# Substitutions in a nanobody against anti-sigma F factor

Target, anti-sigma F factor from Sporosarcina: MKNELTLSFLAIEENEALARMAMTCFITPLDPTLEEISEFKTIVSEAVTNAIIHGYECDGKSLVTIHATIEDRLIKMTVKDEGMGIFDVEQAMEPMFTTKPQMERSGMGFTIMESFADCIRVDSTLGAGTIVTFEKNFSPVTEVSRMR

Starting nanobody (VHH): QVQLQESGGGLVQPGGSLRLSCAASGFTFGDYAMSWVRQAPGEGREWVSYISPGGRKTYYADSVKGRFTIARDNVKNTLYLLMDSLKSDDTAVYYCARDKMYVIGDPDLDGIDVWGQGTQVTVSS

Structure prediction before any mutation:
Amino acid sequence: MKNELTLSFLAIEENEALARMAMTCFITPLDPTLEEISEFKTIVSEAVTNAIIHGYECDGKSLVTIHATIEDRLIKMTVKDEGMGIFDVEQAMEPMFTTKPQMERSGMGFTIMESFADCIRVDSTLGAGTIVTFEKNFSPVTEVSRMR
Amino acid sequence: QVQLQESGGGLVQPGGSLRLSCAASGFTFGDYAMSWVRQAPGEGREWVSYISPGGRKTYYADSVKGRFTIARDNVKNTLYLLMDSLKSDDTAVYYCARDKMYVIGDPDLDGIDVWGQGTQVTVSS
């Protein structure tokens, strides 16, 4: 299976749900398990929230862009902002780290995304923005439906 | 000027060991991930190992895992590759490479933006 999507939206908190729902729909043809859907939704939610809140401070003017490809059972998804960037990416990957402690207690969510993605690549420059790329393989389809 | 200069290559017998070094200059070494990449004669470039900017994450290609160790000294601006239990298949030019990406999982060549000149490693009986 091959597919490709590009989605751009304003940096407002409501658009996290928009992105999560759109990307969930995008993976539906892979017939993912409930666990895989939950993991993928979490990746999208944390990555987009990082762009909206930590990249742009919910400015309502700047765009977050998602680009995703599906090849067979592998999704490759990029979340891009041109916001503040991350000063020390390795520090940002530590649990409980956040640039906005008063807004979020769980940090930037990279630890959670690391648990659910097969690979994460971060290209970030302070003052120029952040591109985060995720890869996730969906398990082969099993005979779940034969119980009906 | 950003420069990466490798050293420590040479001829070694199978089962032997070598230590490669890479001196970095012209940039803030500790801000960048680093990789070793090798190229055997007539082949494409193969990623060998990756180390994060602070040294907390290291990755190895399956072909070298358990035999090679990547390390860095951010005070001396130097990257190392300690190679043990060398095999003839390890014969290649080894490149020090600066990587702009922070990676969890499988590093690749796409983030590499600066290359060294390479040092030859030859494993021959």

The site on the target combined a helical patch (V89, E90, Q91, M93 and E114), the loop residues D88 and E94, and strand residues D118 to D123 and E135. The binder approached it with two loops, CDR2 and CDR3. Residues are numbered sequentially along each chain, not by an antibody scheme. All complexes were modelled, and the binding outcomes were predicted from them, not measured.

## CDR3 along the target strand

Trial 1 combined Y to K at position 102 with D to E at position 108, and the predicted interaction with the target suffered greatly. In the starting binder, Y102 lay against target V89, E90 and M93 and paired its backbone with V122, while D108 formed a salt bridge with target R121. The variant could not be placed reliably. Lysine probably suited the partly nonpolar patch poorly, but the two substitutions were not separated.

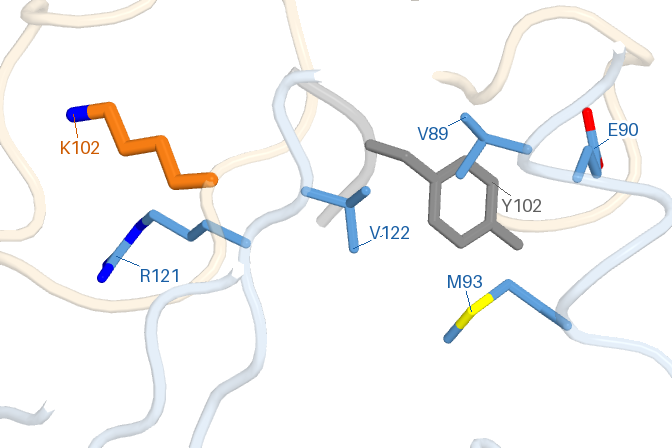
Y to K at position 102, laid onto the earlier pose, with the old side chain gray, the new one orange and target V89, E90, M93, R121 and V122 blue. In every panel, a dashed line is a polar contact in that particular model; only those that persist from model to model count as bonds in the text.

In trial 2, K to N at position 100 was expected to weaken the complex severely. Binder K100 had rested against target D123 and formed a salt bridge with it. Asparagine is shorter and neutral, so loss of that pairing was a plausible cause, although no dependable model emerged. The starting design remained the running best.

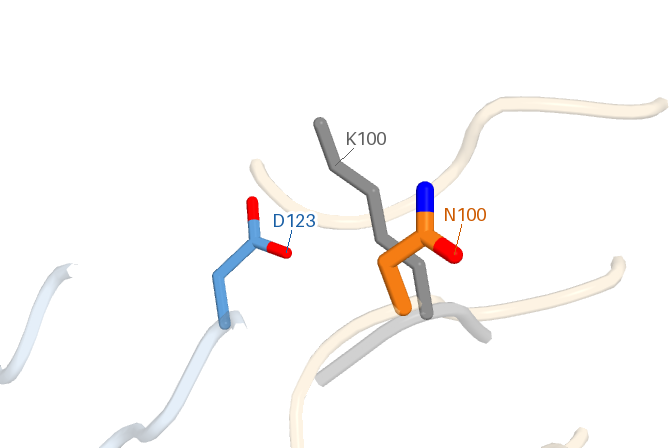
K to N at position 100, beside target D123.

## CDR2 and the acidic helical patch

Once trial 3 put K to R at position 57 into the sequence, predicted affinity was higher, and the variant became the running best. Both side chains formed a salt bridge with target E114, so the contacts alone did not explain the gain. Arginine's broad guanidinium group may have met the carboxylate with better geometry.

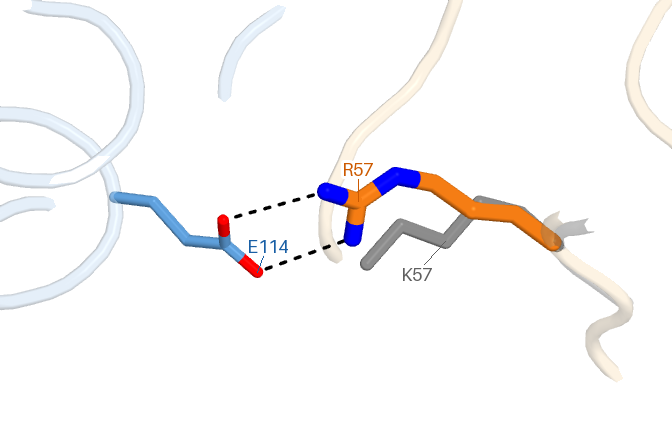
K to R at position 57, beside target E114.

In trial 4, the computed effect of R to H at position 57 was strongly detrimental. No trustworthy pose replaced the one in which arginine reached target E114. Histidine is shorter than lysine or arginine and mostly uncharged at neutral pH, which suggested that this position needed reach, positive charge or both. R57 was kept.

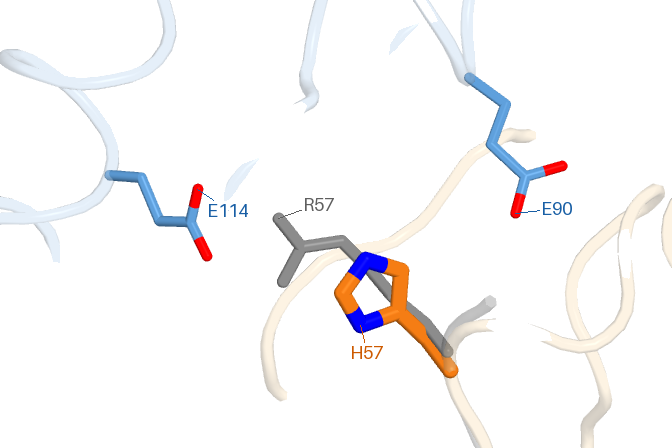
R to H at position 57, with target E90 and E114.

Trial 5, S to R at position 52 with G to N at position 54, greatly weakened predicted binding. The binder had hydrogen bonded to target E90 through S52 and the backbone of G54, whereas the variant's placement was uncertain. Arginine might have crowded this junction despite its complementary charge, but neither substitution could be blamed alone, and both were dropped.

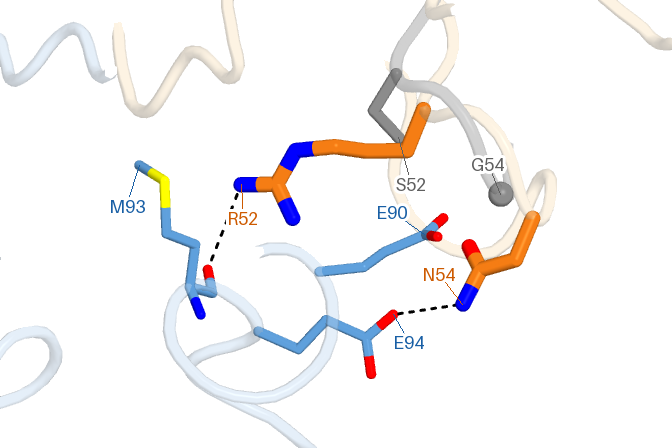
S to R at position 52 and G to N at position 54, with target E90, M93 and E94.

## The flanks of the site

Trial 6 paired G to H at position 54 with D to R at position 106, and the modelled interaction benefited. Both entered the running best. Binder H54 kept the backbone hydrogen bond to target E90, added one to D88 and lay against both residues. Binder R106 kept the backbone hydrogen bond to target R121 and gained a salt bridge with E135, although it brought a like charge close to R121. This trial alone could not divide the credit.

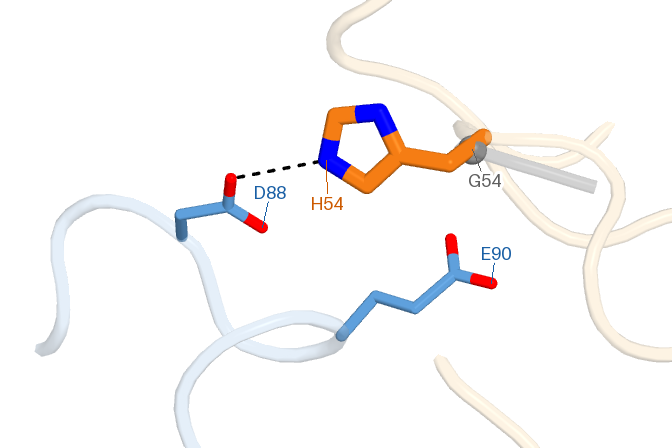
G to H at position 54, with target D88 and E90.

In trial 7, G to Y at position 105 was expected to leave the complex much weaker, and it was not retained. Binder G105 had only grazed target D118 and C119, and the variant had no reliable pose, so contacts explained little. The loop may have needed a backbone conformation that favors glycine, or lacked room for a ring.

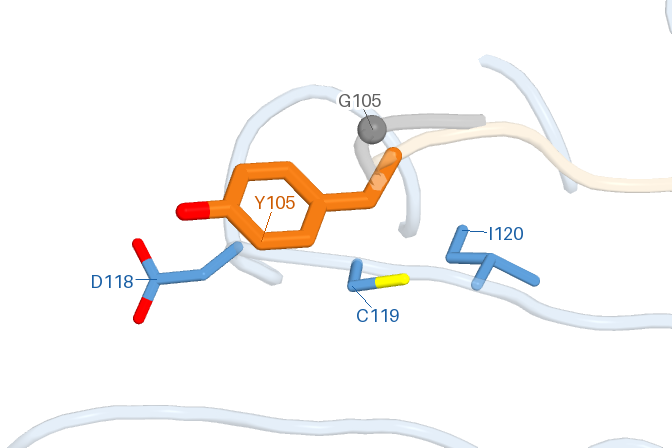
G to Y at position 105, laid onto the earlier pose, with target D118, C119 and I120.

## CDR2 around target D88 and E90

With H to G at position 54 in trial 8, predicted affinity was lower, so H54 stayed. The backbone hydrogen bond to target E90 survived, but the bond to D88 and the packing against both residues disappeared. Because binder R106 was unchanged, this reversal isolated a contribution from the histidine side chain.

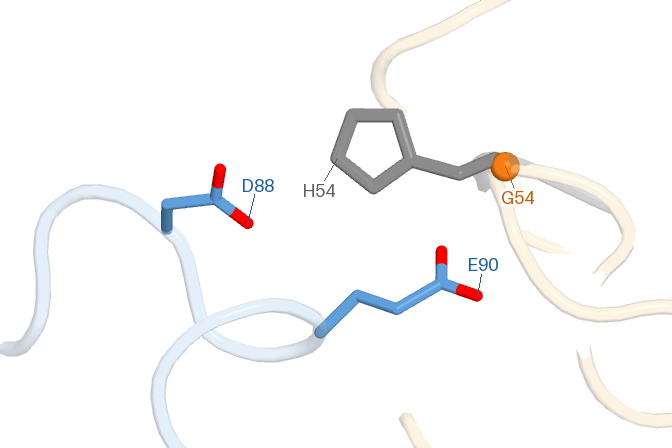
H to G at position 54, with target D88 and E90.

The predicted effect of S to N at position 52, in trial 9, was highly unfavorable. Serine had hydrogen bonded to target E90. Asparagine can also donate hydrogen bonds, yet the variant found no convincing placement. Together with trial 5, this suggested a space that fitted a small hydroxyl group better than a larger polar one. S52 was retained.

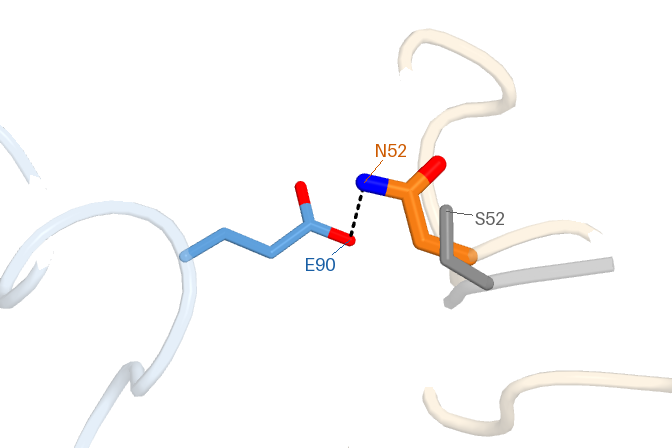
S to N at position 52, beside target E90.

Trial 10, H to Y at position 54, weakened computed binding and left the running best in place. Tyrosine reproduced histidine's hydrogen bond to target D88, its backbone bond to E90 and its packing against both. The contacts therefore did not account for the difference, though the smaller imidazole may have fitted these acidic residues more comfortably.

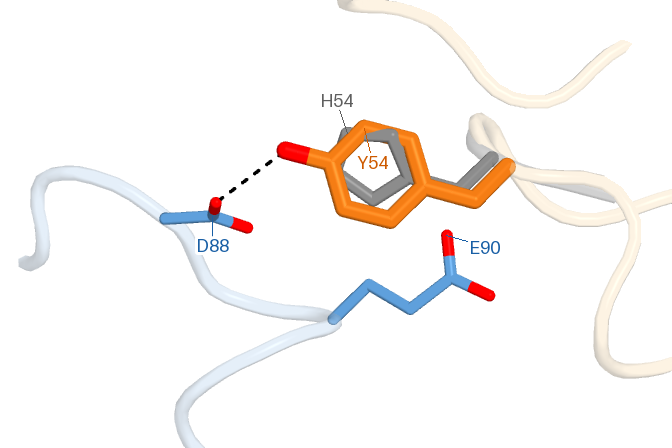
H to Y at position 54, with target D88 and E90.

## The nonpolar middle of CDR3

Trial 11 introduced I to L at position 104, and the predicted interaction suffered badly. Binder I104 had nestled against target M93, E114 and I120, with a backbone-to-backbone hydrogen bond to I120. The leucine variant could not be positioned with confidence. Since the two side chains are equal in size, shape probably mattered: isoleucine branches at the beta carbon, which favors an extended backbone.

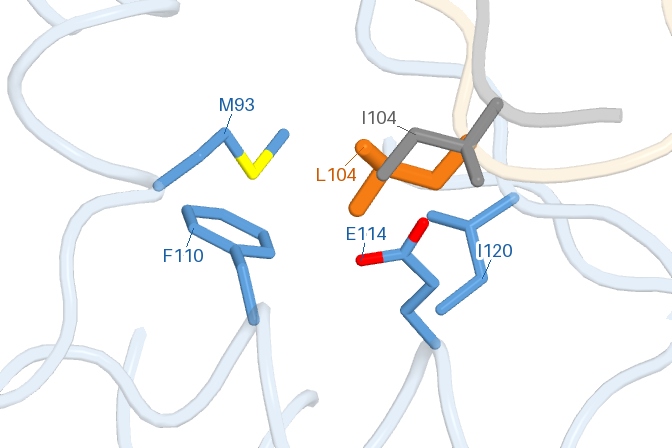
I to L at position 104, with target M93, F110, E114 and I120.

In trial 12, I to N at position 104 was expected to weaken the complex sharply, and again no secure pose emerged. Asparagine lacks beta branching and would set a polar amide against target M93 and I120, where isoleucine had offered hydrocarbon. Both replacements were consistent with a need for a particular nonpolar shape, and I104 remained.

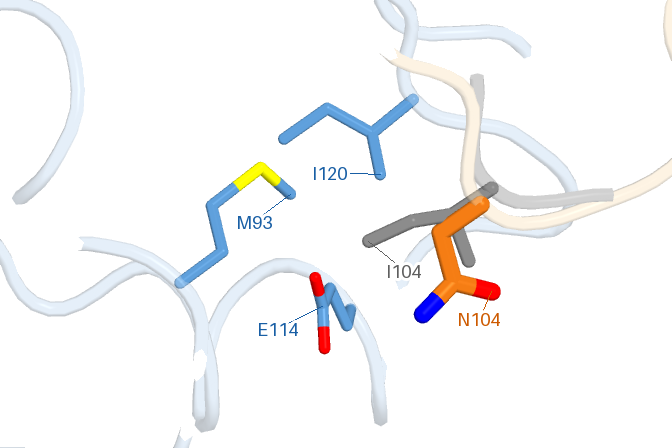
I to N at position 104, with target M93, E114 and I120.

Once V to I at position 103 was in place in trial 13, predicted affinity was essentially unchanged. Either residue leaned against target R121, whose long side chain offers nonpolar surface below its charged tip. The extra carbon was apparently tolerated without adding anything useful, and the running best kept valine.

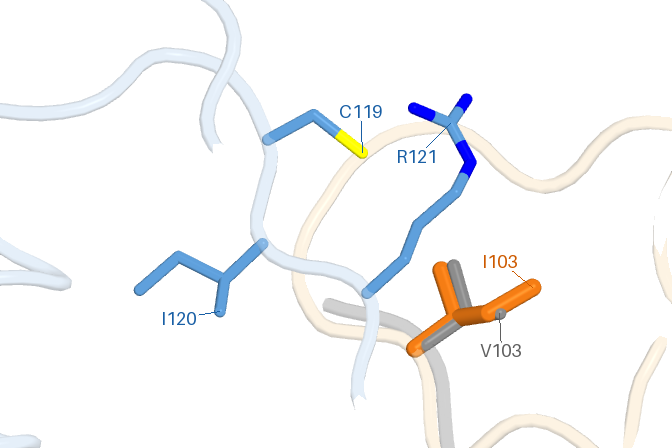
V to I at position 103, with target C119, I120 and R121.

In trial 14, the modelled effect of V to L at position 103 was severely detrimental, and valine stayed. Its packing against target R121 gave way to an uncertain pose. Because isoleucine had been accepted, size alone was an unlikely cause. As at position 104, beta branching probably helped hold CDR3 extended alongside the target strand.

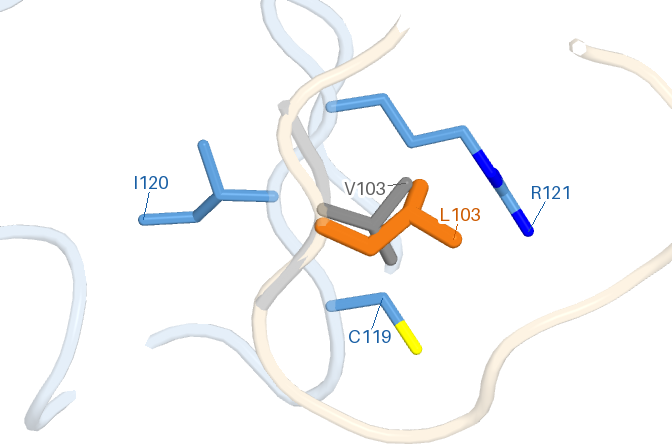
V to L at position 103, with target C119, I120 and R121.

## The residues surrounding target E90

Trial 15, P to H at position 53, strengthened predicted binding and was carried into the running best. Proline had only brushed target E90, whereas histidine lay against it and made a backbone hydrogen bond to it. Proline lacks a backbone NH, so replacing it plausibly supplied a donor for the carboxylate. The gain came even though binder M101 lost its packing against target R121.

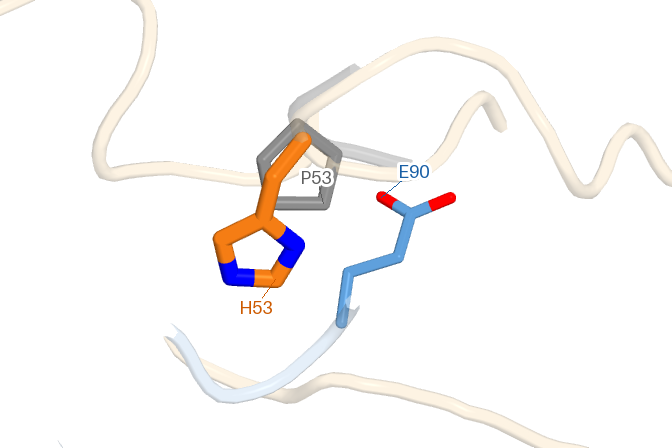
P to H at position 53, beside target E90.

Trial 16 combined H to Y at position 54 with Y to A at position 102, and the computed interaction suffered heavily. Neither was kept. Binder Y54 preserved histidine's contacts, while A102 retained target V89, M93 and the backbone bond to V122 but no longer touched E90. Binder R56 lost its backbone bond to E90, and new packing by M101 against target R121 and V122, and by D108 against R121, did not compensate. Tyrosine at 54 had already been unfavorable, and removing the ring at 102 probably added to the cost, though alanine was not tested alone.

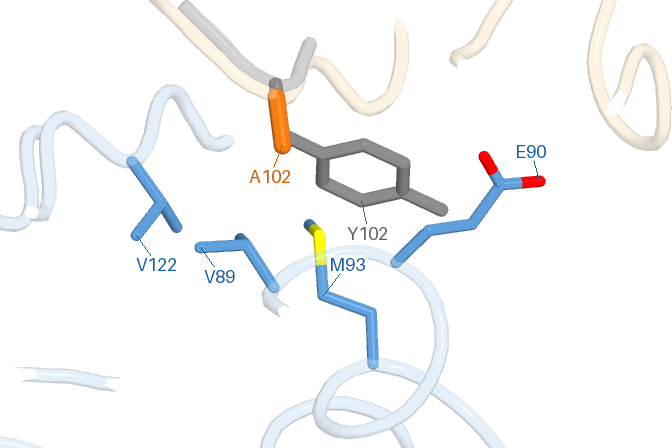
Y to A at position 102, with target V89, E90, M93 and V122.

In trial 17, G to L at position 55 was expected to weaken the complex greatly. Both residues made only glancing contact with target E90. However, binder H54 lost its hydrogen bond to target D88, while binder M101 and D108 gained the same packing as in trial 16. The damage seemed indirect, perhaps because the CDR2 turn depended on glycine's conformational freedom.

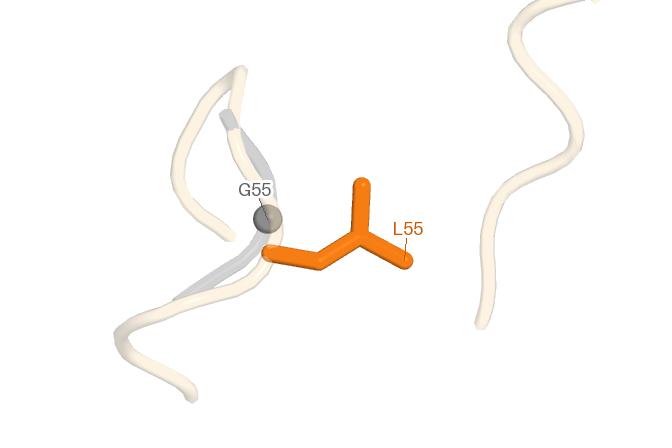
G to L at position 55, with no target residue near enough to be drawn.

## The interface as a whole

The best design overall came from trial 15. It carried P to H at position 53, G to H at position 54, K to R at position 57 and D to R at position 106. Its predicted binding was far better than that of the starting design, and its interface was modelled with moderate confidence.

Final nanobody: QVQLQESGGGLVQPGGSLRLSCAASGFTFGDYAMSWVRQAPGEGREWVSYISHHGRRTYYADSVKGRFTIARDNVKNTLYLLMDSLKSDDTAVYYCARDKMYVIGRPDLDGIDVWGQGTQVTVSS

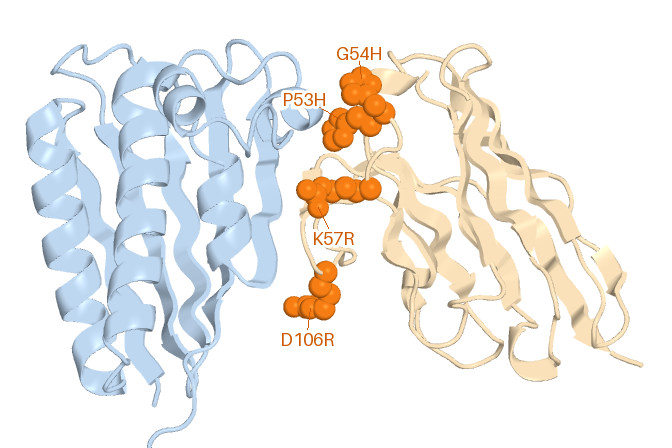
The final complex, with the target pale blue, the binder pale orange and the side chains that differ from the start as orange spheres.

Against the target's acidic residues, the predictions favored a CDR2 rich in hydrogen bond donors and positive charge. That meant a small serine at 52 and histidines at 53 and 54 around target E90 and D88, with arginine at 57 reaching E114. Binder R56 paired with target E94 but was never varied.

Along the target strand, they favored an extended CDR3 with lysine at 100 for target D123, tyrosine at 102 against V89, E90 and M93, valine or isoleucine at 103 against R121, and isoleucine at 104 against M93 and I120. Binder R106 and D108 supplied salt bridges whose separate value was not established. The changes to avoid, by these predictions, were removing the charge at 57 or 100, enlarging S52, giving up the ring at 102 or the beta branching at 103 and 104, and placing bulky residues at G55 or G105, even though those glycines scarcely met the target.